The target was inorganic pyrophosphatase from Prosthecochloris.

Target sequence: MNFNPWHHVEIGKKQPDVVNSIIEISKGSKTKYELDKKSGMLMLDRVLYSSVFYPANYGFIPKTLGEDHDPLDIVVLSQCAIVPMCLVRARVVGVMRMIDHGEGDDKIIAVADDDMSVSGITDVNDISQHFYSELKHFFEEYKALEHKTVLVEDFQDAATAKQIITESIARYNETFGVAKEVRPVPSL

Starting minibinder: DEEEVRRIYDKLVREGYDPDYDEVRELYEEARREGLTSDQKYFFILYARFGDEDDFDYLNWRR

Structure prediction before any mutation:
Amino acid sequence: MNFNPWHHVEIGKKQPDVVNSIIEISKGSKTKYELDKKSGMLMLDRVLYSSVFYPANYGFIPKTLGEDHDPLDIVVLSQCAIVPMCLVRARVVGVMRMIDHGEGDDKIIAVADDDMSVSGITDVNDISQHFYSELKHFFEEYKALEHKTVLVEDFQDAATAKQIITESIARYNETFGVAKEVRPVPSL
Amino acid sequence: DEEEVRRIYDKLVREGYDPDYDEVRELYEEARREGLTSDQKYFFILYARFGDEDDFDYLNWRR
């Protein structure tokens, strides 16, 4: 069985306050990477066509499942670009709720727990309005070039974000837990 | 539920898989008979057509 960070990396003992996050895309990148589950490598999905760049480090939370059938996405604030595949302890401060193709596509907002420059951010109200606008614009625009409009809602607080993480952990465990018996084999 | 079958089919198409609608429906009914949750039905169908044996090891089955 190949290594799969989604299933094989622990979420962390301090969840949902602090979660382990796996960075896929560095702050400032124009390249959209995603984890290739079979190889365990990052795969280049595309280079963004627009003049937008990722405004923060972006990745996913292991052992979570969102409504869109992917691991829960996380935006990790730091003064620095963080290399892809880096495991980062992320302290949860909020969530940006999104609707994409009729499914929830929430983005957890967190700060790199080990970066003192962001240590004063404890909730989304501590994040500058300019950064909020930049993040909202980025997510609304990068999908527009794919002929889809994404609805981005206002930021919600850390308590809401932590509830979403808790629900995503539960959804993951219900869907993917340890196999209890021989799994069914499809007849096709 | 035919609406759910279409949602899964459309999602697989958006994700670049190229599914066959009738096969998706057949797998959906198989997953339903096995008592899989809505999320599990999606992964059951995805892995049956586009995954491999190792992918099924992650899926939590009911008895």
């Amino acid at each position: 069985m190949n290594f799969n960070p989604w299933h094989h990396v622990e979420i962390g003992k301090k969840q949902p306050d602090v979660v382990n996050s796996i960075i896929e895309i560095s702050k400032g990148s124009k390249t959209k990477y995603e984890l290739d589950k079979k190889s365990g490598m990052l795969m280049l999905d595309r280079v963004l066509y627009s003049s937008v760049f990722y405004p923060a480090n972006y990745g996913f939370i292991p052992k979570t499942l969102g409504e869109d059938h992917d691991p829960l996405d996380i935006v990790v604030l730091s003064q620095c670009a963080i290399v892809p595949m880096c495991l980062v302890r992320a302290r949860v401060v909020g969530v940006m709720r999104m609707i994409d193709h009729g499914e929830g596509d929430d983005k957890i907002i967190a700060v790199a727990d080990d970066d003192m420059s962001v240590s004063g951010i404890t909730d989304v109200n501590d994040i500058s309005q300019h950064f909020y606008s930049e993040l909202k614009h980025f997510f609304e625009e990068y999908k527009a070039l794919e002929h889809k409009t994404v609805l981005v809602e206002d930021f919600q607080d850390a308590a809401t974000a932590k509830q979403i993480i808790t629900e995503s952990i539960a959804r993951y465990n219900e869907t993917f837990g340890v196999a209890k018996e021989v799994r069914p084999v499809p007849s096709l | 539920d035919e609406e759910e079958v279409r949602r899964i089919y459309d999602k697989l198409v958006r994700e670049g898989y190229d599914p066959d609608y009738d096969e998706v429906r057949e797998l959906y009914e198989e997953a339903r008979r096995e008592g899989l949750t809505s999320d599990q039905k999606y992964f059951f169908i995805l892995y049956a057509r586009f995954g491999d044996e190792d992918d099924f090891d992650y899926l939590n089955w009911r008895r």

All structures and outcomes here were computed: prediction, not an assay, decided each result.

## Round 1

The first mutations were L27→N, T37→F and D52→W, and predicted binding worsened sharply. In the binder's loops, T37 had rested against target E174 and D52 had formed a salt bridge with target K38, which tryptophan cannot make. L27 in helix 2 had no stable target contact. The variant could not be placed reliably, and the starting design remained the incumbent.

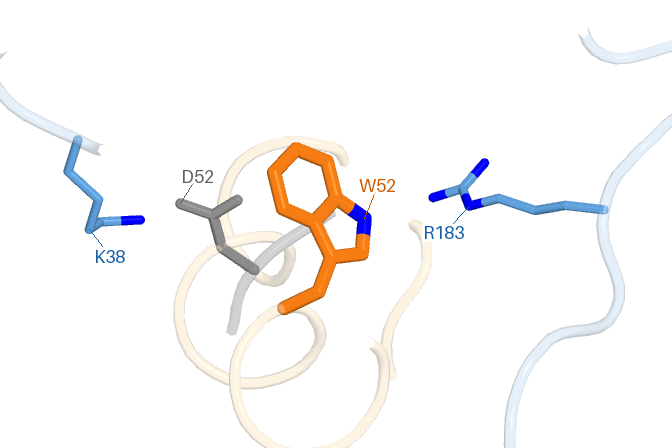
D52→W laid onto the earlier pose near target K38 and R183, with the old side chain gray, the new one orange and target residues blue. Each close-up shows one of several predicted models, with close polar atoms joined by dashes; a bond that most other predictions lack is treated as absent in the text.

## Round 2

For D54→E and D57→E in helix 4, the predicted effect on binding was favorable. D54 had only grazed target M1, whereas E54 packed against it and hydrogen-bonded to the backbone of target N2, plausibly because glutamate reaches farther. Position 57 largely let go of M1. Both mutations were carried forward.

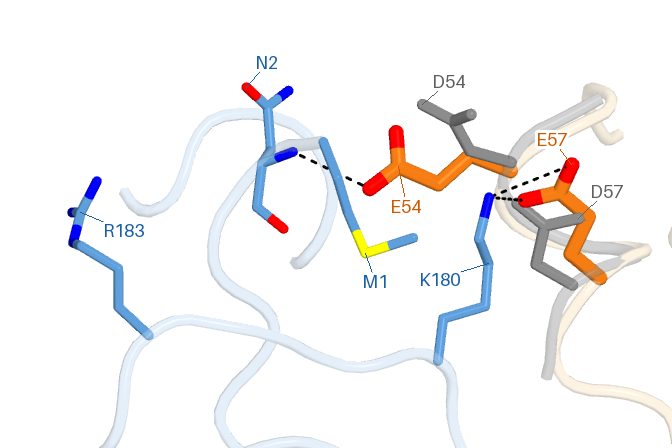
D54→E and D57→E with target M1, N2, K180 and R183.

## Round 3

With K11→Y and R14→T in helix 1 and Y42→H and F43→I in helix 3, the design was expected to fall far behind the incumbent. K11 had engaged target D68, H69 and E103, R14 had touched target H101, and Y42 had leaned on H69. F43 had nestled among target W6, L65, H69, T175 and F176, a largely nonpolar site suited to a phenyl ring. No trustworthy pose emerged to show which loss mattered.

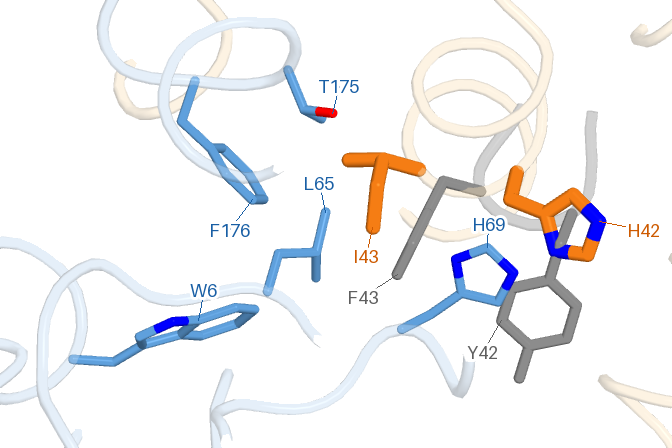
F43→I and Y42→H with target W6, L65, H69, T175 and F176.

## Round 4

Computed against the incumbent, Q40→K, Y42→R and F43→L were strongly negative for binding. Q40 had hydrogen-bonded to the backbone of target E174. The new arrangement was uncertain, but removing neighboring rings from helix 3 while adding positive charge may have spoiled its fit around target H69.

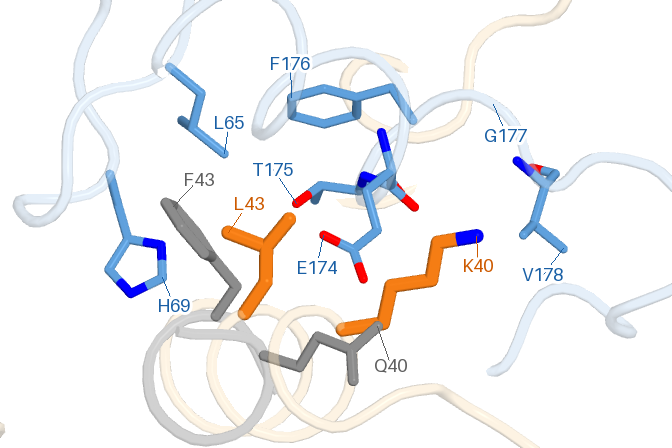
F43→L and Q40→K with target L65, H69, E174, T175 and F176.

## Round 5

Next came Y47→L in helix 3 and E54→H in helix 4, and the predicted call was greatly reduced binding. L47 lost tyrosine's faint touch on target F176, and H54 gave up target M1 and N2, consistent with the glutamate having been useful. New contacts from binder L27 and W61 to the target's C-terminal tail evidently did not compensate.

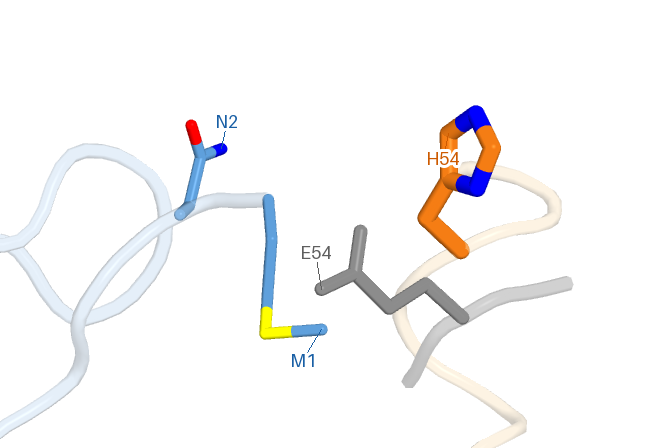
E54→H with target M1 and N2.

## Round 6

Carrying F43→Y, plus D55→N and Y58→E in helix 4, the binder was predicted to bind worse than the incumbent. Y43 gained a hydrogen bond to the backbone of target H69 but left target L65 and T175, perhaps to accommodate its hydroxyl. N55 traded a salt bridge with target K38 for packing and a hydrogen bond to its backbone. E58 kept target H7 but lost H8.

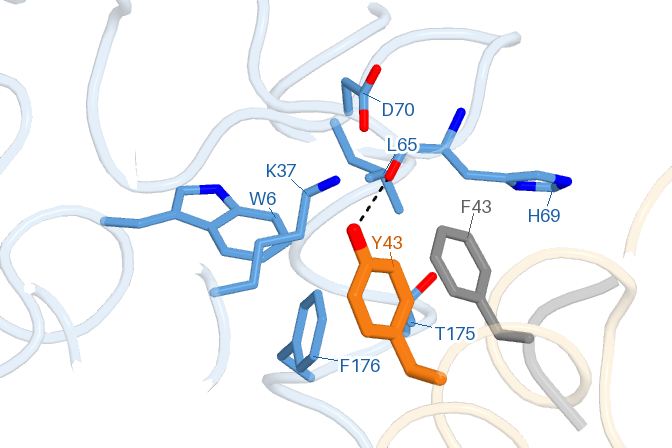
F43→Y with target W6, K37, L65, H69, T175 and F176.

## Round 7

The mutations here were Q40→L, F43→H and Y58→F, and modelled binding worsened greatly. Leucine could not keep the hydrogen bond to target E174. H43, like tyrosine before it, bonded to the backbone of target H69 and lost L65 and T175, suggesting that a polar ring sat differently there. F58 lost the hydrogen bond to target H8 and met target M1, F176 and G177 in a shifted pose.

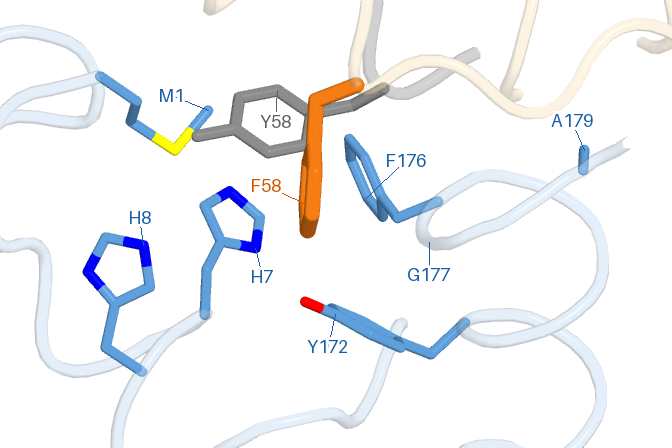
Y58→F with target M1, H7, H8, F176 and G177.

## Round 8

For D39→E, E57→Y and Y58→M, the computed effect on binding was highly unfavorable. D39 in helix 3 had contacted target L65 and H69 and paired with target R171. Y58 had lain against target H7 and H8, while E57 scarcely reached target M1. Without a dependable pose, the damage could not be apportioned.

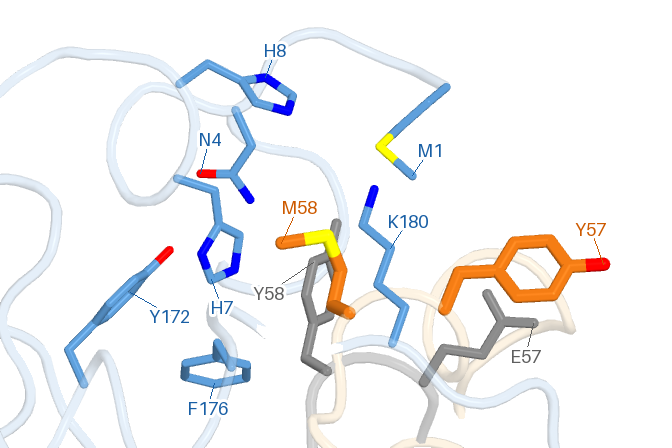
Y58→M and E57→Y with target M1, N4, H7, H8 and F176.

## Round 9

With D39→S and R49→L in helix 3 and N60→S and W61→F in the terminal loop, the design was predicted to come out ahead of the incumbent. S60 kept the main-chain hydrogen bond to target T175 and added side-chain bonds to the backbone of target E174 and T175, so a short hydroxyl seemed to suit this helix end. F61 gained packing against T175, and L49 had no steady contact.

S39 still touched target R171 but surrendered the salt bridge and its other contacts, so those were dispensable in this combination. Binder K11 switched its salt bridge from target E103 to D70. All four mutations were kept, though none could be credited alone.

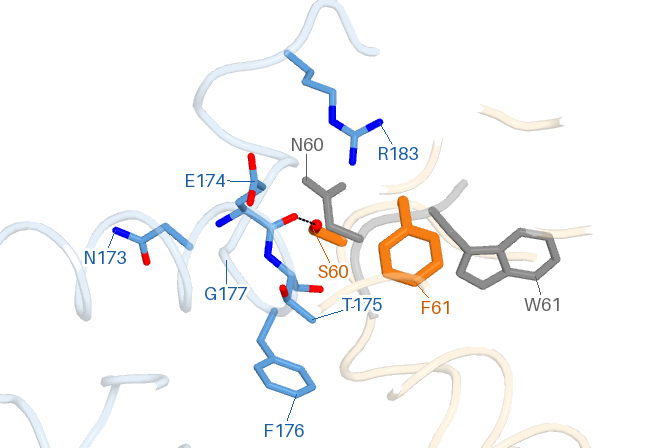
N60→S and W61→F with target E174, T175, F176 and G177.

## Round 10

Computed against the new incumbent, K11→A, S38→T and L59→F were strongly negative for binding. Alanine lacked the reach and charge for lysine's bonds to target D68 and D70. In the terminal loop, F59 lost leucine's packing against target F176, while position 38 in helix 3 still only brushed target H69. The binder moved, and its R14 and F61 lost their contacts.

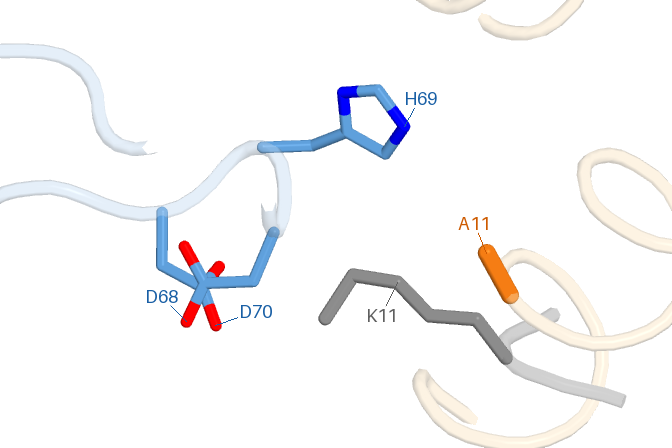
K11→A with target D68, H69 and D70.

## Round 11

This round examined E15→S, S39→K and L59→R, and the prediction was much weaker binding. No reliable pose was found. Removing E15 in helix 1 should have eased repulsion from target D70, but K39 may have been repelled by target R171, and R59 put a charge where leucine had met nonpolar target F176.

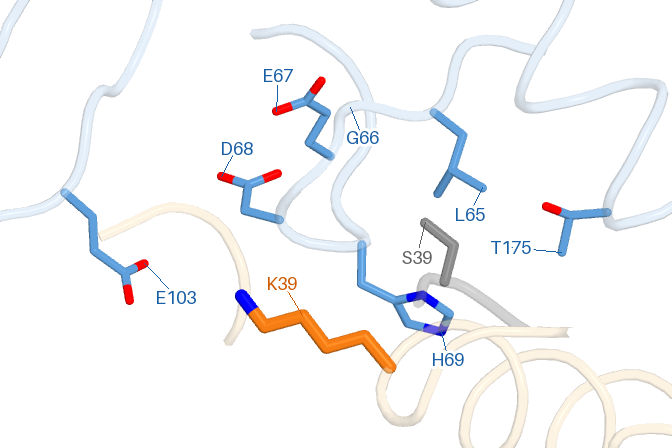
S39→K with target L65, D68, H69, E103 and T175.

## Round 12

Carrying R14→D and L59→F, the binder was modelled as binding worse than the incumbent. The short aspartate no longer reached target H101. F59 did stay against target F176 this time, so phenylalanine could fit there, but the pose shifted and binder D52 and D55 lost their salt bridges to target K38.

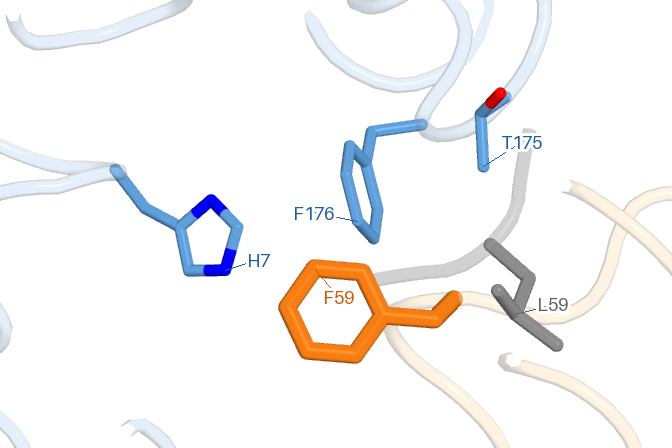
L59→F with target H7, T175 and F176.

## Round 13

The mutations were E15→A, E54→I, D55→E and S60→Y, and predicted binding fell steeply. Y60 lost serine's hydrogen bonds and merely skimmed the target, probably too bulky for the same position. In the altered pose, E55 bonded to target N2 instead of pairing with target K38, and neither A15 nor I54 held a contact.

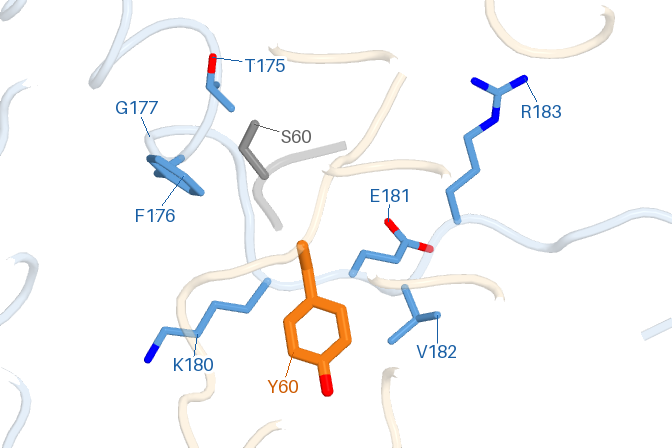
S60→Y with target T175, F176, K180, E181 and V182.

## Round 14

For D1→G at the N-terminus, E15→D in helix 1 and Y28→W in helix 2, the predicted effect on binding was favorable. The contacts did not explain why. Positions 1 and 28 stayed off the interface, and D15 remained near the like-charged target D70. Binder K11 even lost its bond to target D68, and Q40 its packing against target T175. This variant became the incumbent.

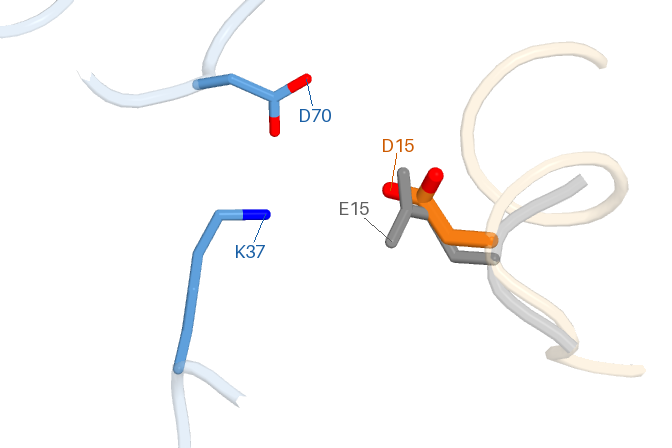
E15→D with target K37 and D70.

## Round 15

With K11→R, Y42→D, F43→N and S60→G, the design was expected to trail the incumbent by a wide margin. Arginine preserved the charge that had paired with target D70, but small polar groups replaced the rings around target H69, and glycine removed serine's hydroxyl. Those losses may explain why no convincing pose formed.

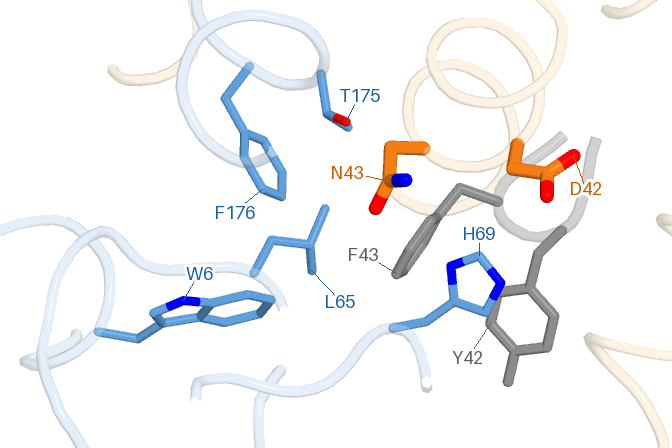
F43→N and Y42→D with target W6, L65, H69, T175 and F176.

## Round 16

Computed against the incumbent, K11→N, D15→E, D55→P and S60→A were strongly negative for binding. N11 and P55 lost the salt bridges to target D70 and K38, respectively, and proline may also have disturbed helix 4. A60, lacking a hydroxyl, came away from the target. The pose shifted, and a new salt bridge from E15 to target K37 did not rescue it.

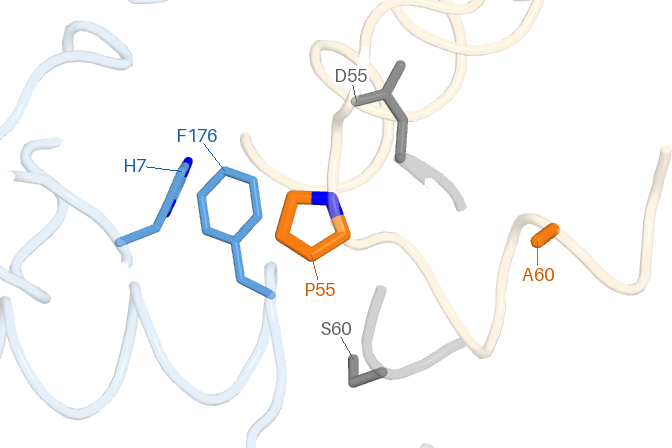
S60→A and D55→P with target H7 and F176, the old binder laid onto the new pose.

## The final design

The best design came from round 14 and was predicted to bind far better than the start. It carried D1→G, E15→D, Y28→W, D39→S, R49→L, D54→E, D57→E, N60→S and W61→F.

Final sequence: GEEEVRRIYDKLVRDGYDPDYDEVRELWEEARREGLTSSQKYFFILYALFGDEEDFEYLSFRR

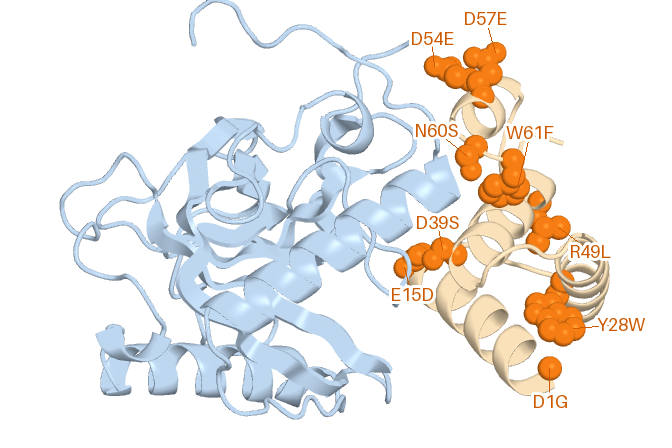
The whole final complex, with the target pale blue, the binder pale orange and side chains that differ from the start as orange spheres.

Because mutations always came in groups, preferences at single positions remained inferences. At the center, the predictions favored binder F43 among target W6, L65, H69, T175 and F176, with aromatic Y42 beside H69 and polar Q40 bonding to the backbone of target E174. In the binder's terminal loop they favored a small hydroxyl at 60 for the target backbone at E174 and T175, flanked by nonpolar L59 and F61.

Around the edge, they favored long basic side chains at binder 11 and 14, facing target D70 and H101, acids at 52 and 55 for target K38, and glutamate at 54 reaching target M1 and N2. They disfavored designs that replaced F43, even with another ring, put tyrosine, alanine or glycine at 60, put phenylalanine or arginine at 59, or stripped away these edge charges.